# Fitting a Minibinder to Inosine-5'-monophosphate Dehydrogenase

A protein surface that mixes oily and charged side chains poses a chemical problem: a binder must displace water from it while compensating any polar groups it buries. Here the surface belonged to inosine-5'-monophosphate dehydrogenase from Methanobrevibacter, and the binder was a helical protein of 91 residues. All structures and outcomes came from computational prediction, with none measured in an assay.

Target sequence: MIKIDEAMKKDVITINKDDTITEAAKKLTENDISGAPVMDGDNIVGILSEGDIMDLLEVHSPNLNLILPSPLDLLEMPLRMKHEYDEVANGIKKASLTIVKDIMVSPVITIKIDKDIADAANIMADNNIKRIPVVDDTGNLIGIITRGDIVKALVNHKAE

Starting binder sequence: SNDVEILKEFLIRVRKKIFDKLLKVIDKKAEDKDFKKAIKKMRKVLKAGVDLDKYFKASKKVIKDIKKNFDEDDMKEIKKEQDKIMKAILQ

Backbone model:
Amino acid sequence: MIKIDEAMKKDVITINKDDTITEAAKKLTENDISGAPVMDGDNIVGILSEGDIMDLLEVHSPNLNLILPSPLDLLEMPLRMKHEYDEVANGIKKASLTIVKDIMVSPVITIKIDKDIADAANIMADNNIKRIPVVDDTGNLIGIITRGDIVKALVNHKAE
Amino acid sequence: SNDVEILKEFLIRVRKKIFDKLLKVIDKKAEDKDFKKAIKKMRKVLKAGVDLDKYFKASKKVIKDIKKNFDEDDMKEIKKEQDKIMKAILQ
Repeated sequence: MIKIDEAMKKDVITINKDDTITEAAKKLTENDISGAPVMDGDNIVGILSEGDIMDLLEVHSPNLNLILPSPLDLLEMPLRMKHEYDEVANGIKKASLTIVKDIMVSPVITIKIDKDIADAANIMADNNIKRIPVVDDTGNLIGIITRGDIVKALVNHKAE
Repeated sequence: SNDVEILKEFLIRVRKKIFDKLLKVIDKKAEDKDFKKAIKKMRKVLKAGVDLDKYFKASKKVIKDIKKNFDEDDMKEIKKEQDKIMKAILQ
């Protein structure tokens, strides 16, 4: 079975527990990632995703409908966008004061580097998550593995 | 104000990912060549950065082609795929 260290990303982008949501959102956007481990110094204390930030935005702007329009609702999108963004701006301003530790997922589920991608896939399925920080024997962060990393590894393995 | 713009760009980025995945689903179901061409153009506009004017122009053609090419059963199937996409990205 393919080992986690063959499939994982080793240059892990992290978020600090005391970052603002704005700083976290900027990090996710600039690095083109959907989530990242949250750190307190060298310690993993949680995980934060695009969905967690979107949930916060929805709390502060209830008219921000995160259920995207059905194909029928695409007909209405141009008429709604100006009002949506004006109202969203007020909720976004309130949300921008929130600190990562207050909305991060905790405790964090991790996996040891000596496991394989089947172990990671089982953890993802059992816990309904799509990304897992990889740790060494002492609990230090050394990588991250996503559902996409597993799919990529399986595709490459079958090509051999 | 700067924070507001950063989080607006974040919101747009997440919505853009959802729209692109939905357009892929629509493209797989589309059979008409002009419809597929309109979908491809829309996806290019999304990838180049969201300019609302360019988005409106490209989306009008796709919306027209959806109305012409898809029946009620097609739209029901696409709605189910949209729900899966939303869950996958926002979970």

Each round made one or two replacements in the template, meaning the best binder so far, and compared the variant with it.

## Helix 4 and the target loop

Round 1 replaced Q with V at position 82, in binder helix 4, where glutamine formed hydrogen bonds to the backbone of target loop residues L68 and P69. With this replacement, the predicted affinity stayed about where it was, and the template was kept. Valine lay against target P71, and binder F56 reached target K82. New nonpolar contact may have offset the lost hydrogen bonds.

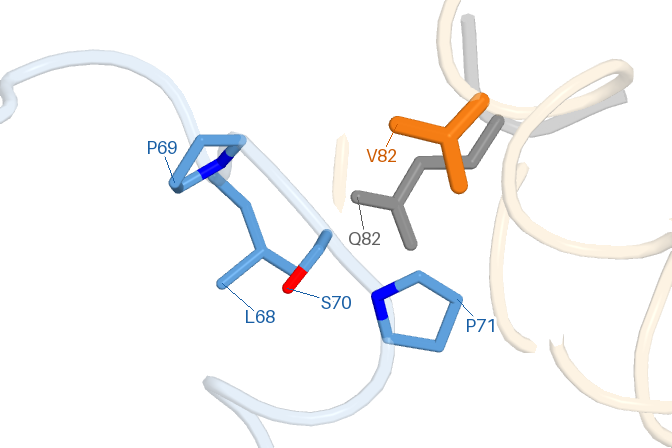
Q to V at position 82 near target L68, P69 and P71, with the old side chain gray, the new one orange and target residues blue. Dashes in these pictures mark polar contacts in a single prediction; the description keeps to bonds found in a majority of the models.

## Helix 1 against the target helices

Round 2 changed K to F at position 16, a helix 1 site with no consistent target contact. The replacement merited a look because it greatly improved predicted binding, and the variant became the template.

Phenylalanine found no consistent partner either, but the binder shifted on the target. Binder L11 reached target L57, and binder R15 met target M54 and paired with E58, while some other contacts lapsed. The benefit may therefore have been indirect, since contacts at position 16 did not explain it.

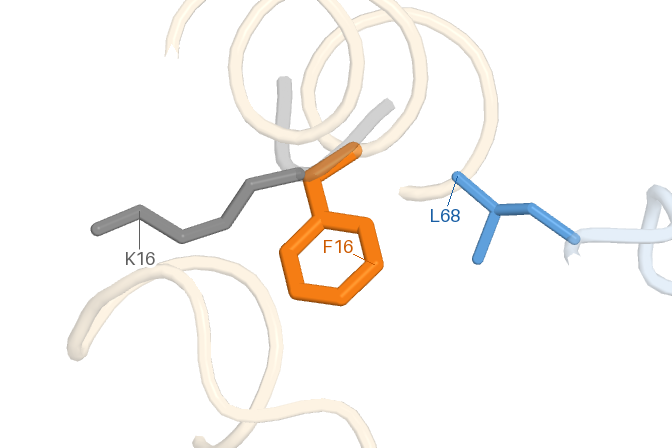
K to F at position 16, shown with target L68.

Round 3 combined K to F at position 8 with L to Q at position 11. The lysine had lain against target Y85 and hydrogen bonded to it, while the leucine had touched target M54, L57 and L64. In silico, affinity improved greatly over the template, and both replacements were carried forward.

The binder shifted again. Its F8 settled among target M81, Y85, V88 and I92, its Q11 touched target M54, L57 and M81, and its I12 gained target P78 and M81. An aromatic ring plausibly suited the hydrophobic patch better than lysine, although this round alone could not divide the credit.

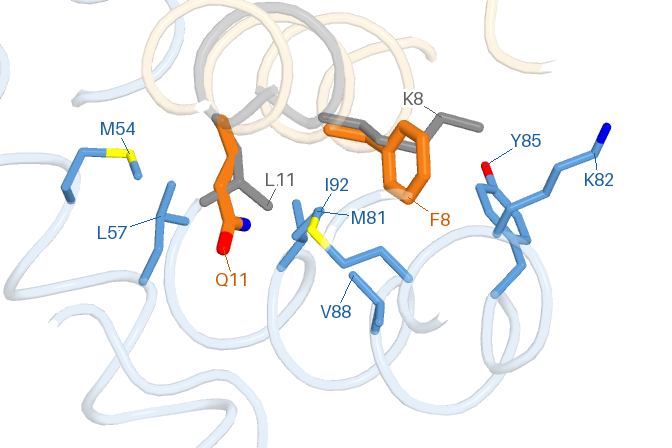
K to F at position 8 and L to Q at position 11, with target M54, L57, M81, Y85 and I92.

Round 4 paired F to V at position 8 with A to Y at position 88, in helix 4. The ring had occupied the patch around target Y85, and the alanine's backbone had hydrogen bonded to target K130. The variant's predicted affinity appeared lower than the template's, so it was set aside.

Valine kept target Y85 and I92 but lost M81 and V88, while tyrosine preserved the backbone bond and leaned on target K130. Poorer filling of the patch was a likely cause, though neither replacement was tested alone.

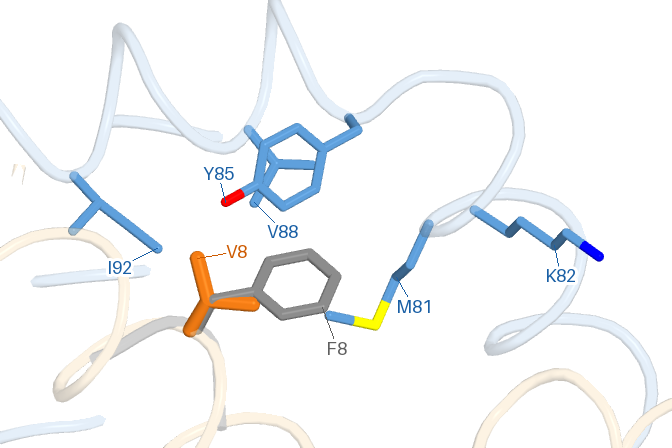
F to V at position 8, with target M81, Y85, V88 and I92.

Round 5 changed Q back to L at position 11, where glutamine touched target M54, L57 and M81. With leucine restored, the computed affinity fell sharply, and glutamine stayed. Leucine retained those neighbors and added target L64, but binder I12 lost target P78 and binder K79 lost target P69. The local contacts did not explain so large a loss; perhaps the branched side chain seated the helix less favorably.

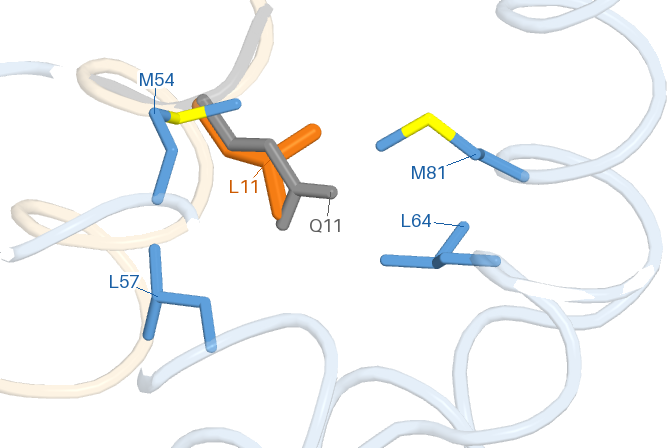
Q to L at position 11, with target M54, L57, L64 and M81.

Round 6 changed V to E at position 4 and Q to S at position 82. Valine had rested on target A89, I92 and K93, while glutamine bonded to the backbone of target L68 and touched L74. The pair deserved attention because it impaired predicted binding, and it was not retained.

Glutamate lost target K93, and serine only grazed target L74. Since position 82 had tolerated valine earlier, a charge beside nonpolar residues at position 4 was the stronger suspect, but serine may have contributed.

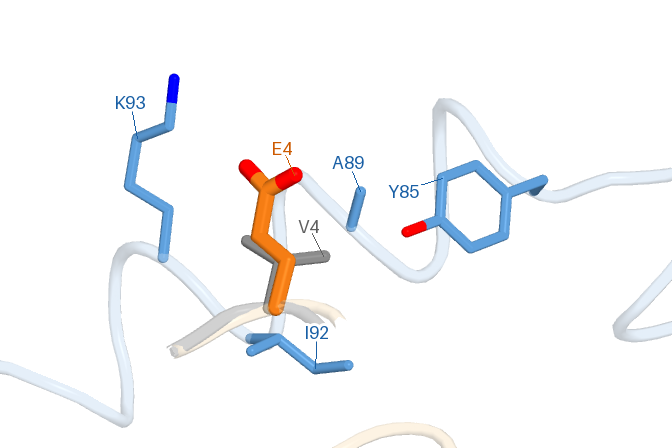
V to E at position 4, with target A89, I92 and K93.

Round 7 changed D to H at position 3 and L to Q at position 7. Both original residues contacted target T22 and S96, and the leucine also reached I21 and I92. In silico, affinity declined steeply relative to the template, which was kept.

Both new residues lost target S96, and binder F8 lost target I92. Glutamine hydrogen bonded to the backbone of target I21, possibly too little return for burying an amide. The histidine's share of the loss remained unresolved.

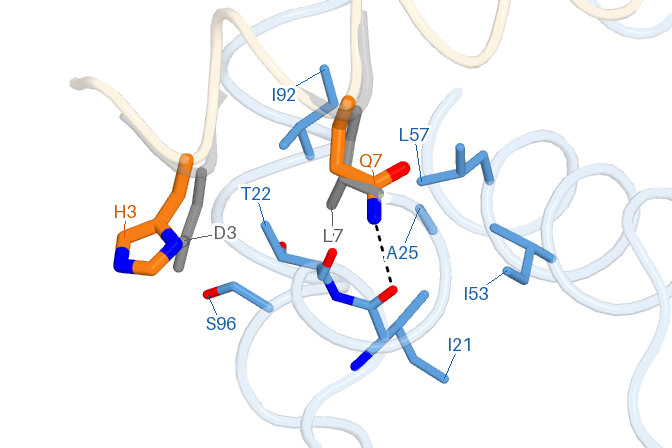
D to H at position 3 and L to Q at position 7, with target I21, T22, I92 and S96.

Round 8 changed F to I at position 19, farther along helix 1, where the ring lay against target L74 and L75. The variant's predicted affinity appeared higher than the template's, and it became the new template. Isoleucine kept both leucines and added target P78, suggesting that a compact, branched side chain fitted this surface better than a flat ring.

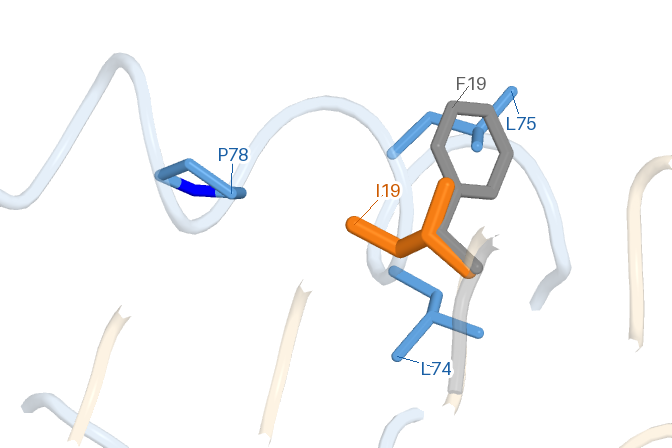
F to I at position 19, with target L74, L75 and P78.

## The C-terminal end and helix 3

Round 9 changed Q to N at position 91, the binder's last residue, which hydrogen bonded to target N128. With the shorter amide, the modelled affinity held roughly steady, and the template stood. Asparagine bonded to the backbone of target N128, apparently an even exchange.

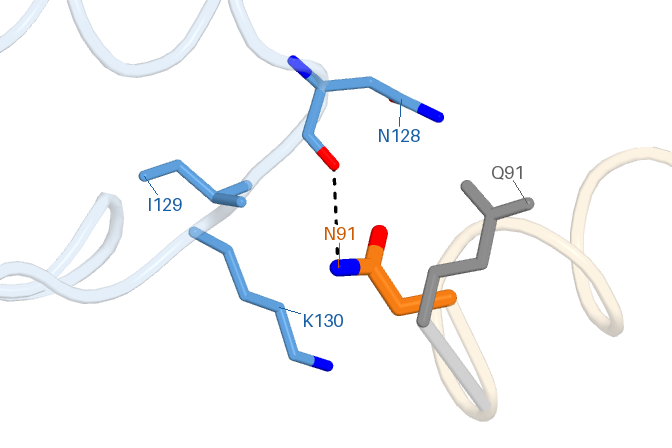
Q to N at position 91, with target N128, I129 and K130.

Round 10 combined F to E at position 56, in helix 3, with Q to N at position 91. The original residues contacted target L79 and N128, respectively. The pair was worth a look because it hardly moved predicted binding, and neither replacement was adopted.

Glutamate kept target L79, formed a salt bridge with K82 and hydrogen bonded to H83, while asparagine only brushed the target. The cost of stripping water from the charged groups may have cancelled the value of pairing them.

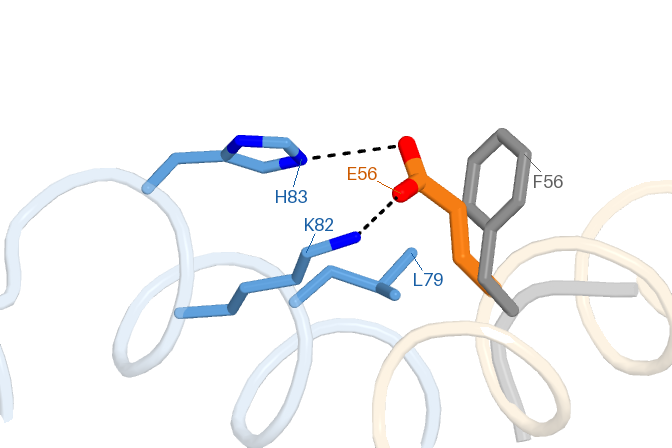
F to E at position 56, with target L79, K82 and H83.

Round 11 changed A to E at position 88, whose backbone hydrogen bonded to target K130. In silico, affinity was on par with the template, so alanine remained. The bond persisted with glutamate, as it had with tyrosine, probably because a main-chain interaction depends little on the side chain.

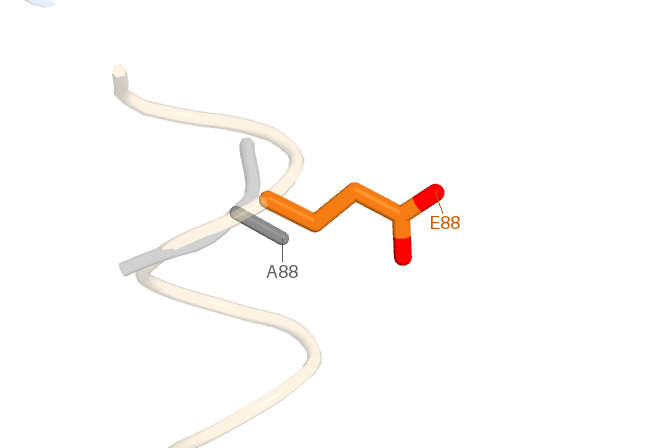
A to E at position 88, with no target residue near enough to be drawn.

Round 12 changed S to L at position 59, in helix 3, where serine made only glancing contact with target L79. Predicted affinity seemed about the same, and the template was retained. Leucine reached target L75 and E76, but binder I63 traded target L75 for E76 and binder K67 lost target L72. The extra bulk apparently redistributed contact without improving the fit.

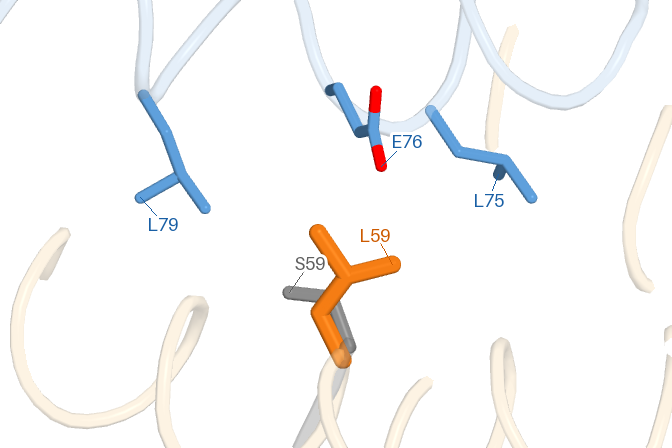
S to L at position 59, with target L75, E76 and L79.

## Along the target loop

Round 13 changed R to Y at position 15, in helix 1. Arginine had lain against target M54 and M77 and hydrogen bonded to the backbone of L64. With tyrosine, the predicted affinity was essentially unchanged, and arginine was kept. The ring held both methionines and added target M81, which may have compensated for the missing bond.

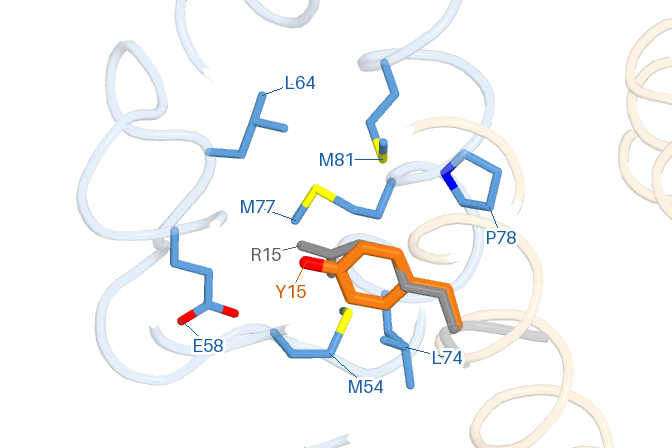
R to Y at position 15, with target M54, L64, M77 and M81.

Round 14 changed M to K at position 86, a helix 4 residue resting on target L66. The replacement was of interest because it left computed binding much as before, and it was not carried forward. Lysine merely skimmed target P69, while binder R15 gained a salt bridge to target E58. Either the methionine contributed little or adjustments elsewhere covered its loss.

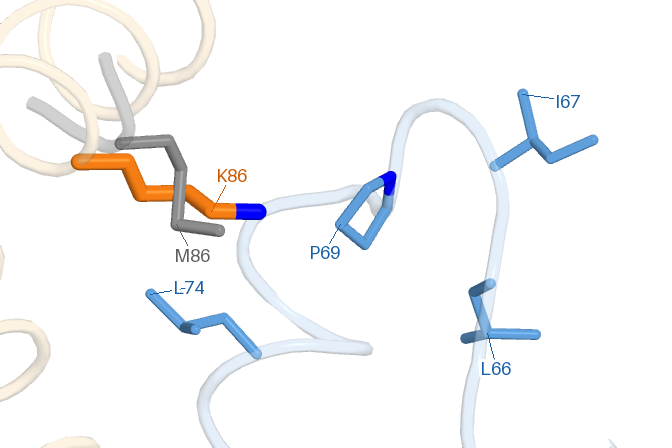
M to K at position 86, with target L66, I67 and P69.

## The surface around target I92

Round 15 changed F to L at position 8, where the ring contacted target M81, Y85, V88 and I92. In silico, affinity declined relative to the template, and phenylalanine stayed. Like valine, leucine reached only target Y85 and I92. This single replacement strengthened the inference that the patch needed the ring's breadth as well as its hydrophobicity.

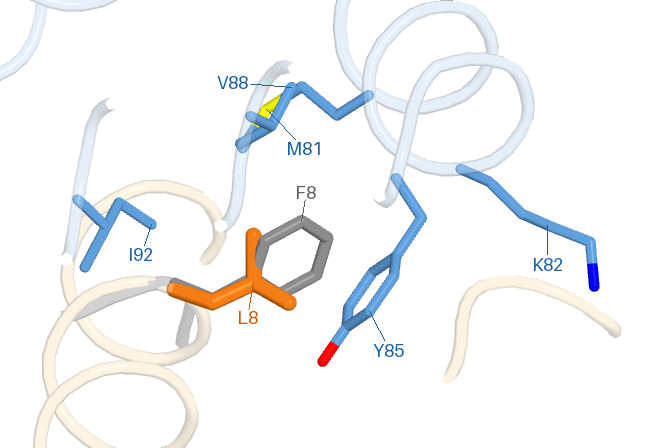
F to L at position 8, with target M81, Y85, V88 and I92.

Round 16 combined L to Y at position 7 with I to P at position 66, in helix 3. Leucine had touched target I21, T22, I92 and S96, and isoleucine had touched target L72. The variant's predicted affinity appeared far lower than the template's, and it was set aside.

Tyrosine kept the old neighbors, added target I53 and L57, and bonded to the backbone of T22; proline still touched target L72. The larger ring may have crowded its site, or proline, lacking a backbone amide hydrogen, may have disturbed helix 3. The two effects could not be separated.

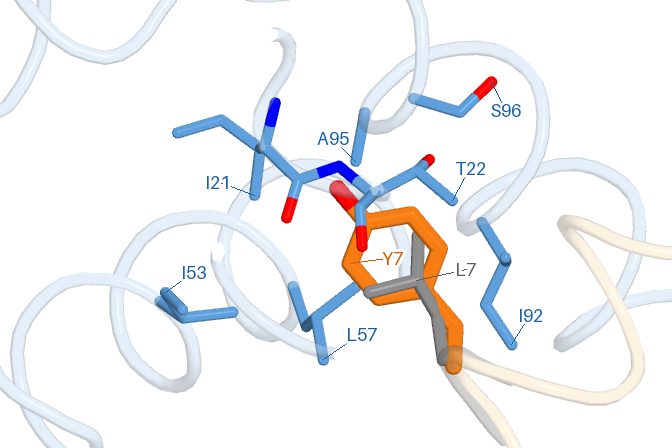
L to Y at position 7, with target I21, T22, I53, L57 and I92.

## The assembled interface

The best design was the template established in round 8, with predicted binding far better than that of the start. It carried K to F at positions 8 and 16, L to Q at position 11 and F to I at position 19.

Final binder sequence: SNDVEILFEFQIRVRFKIIDKLLKVIDKKAEDKDFKKAIKKMRKVLKAGVDLDKYFKASKKVIKDIKKNFDEDDMKEIKKEQDKIMKAILQ

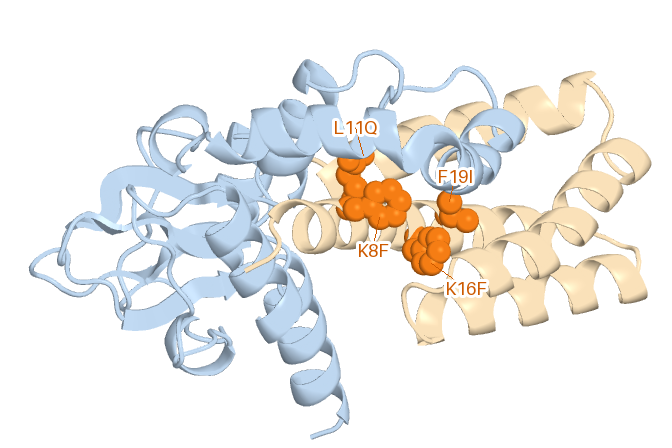
The final complex, with the target pale blue, the binder pale orange and side chains differing from the start as orange spheres.

The predictions favored an interface carried mainly by binder helix 1, with side chains matched in shape to each patch. They preferred a broad aromatic ring at position 8, glutamine over leucine at 11 and branched isoleucine over phenylalanine at 19. Phenylalanine was favored over lysine at 16, and in the final model it touched target P78. Paired replacements suggested, less firmly, keeping binder V4 and L7 aliphatic beside target I92.

Binder positions 15, 56, 59, 82, 86, 88 and 91 each accepted a replacement with little predicted effect, even when new contacts formed. The models argued against smaller side chains at position 8 and leucine at 11 and, more tentatively, against a negative charge at 4, glutamine or tyrosine at 7 and proline within helix 3.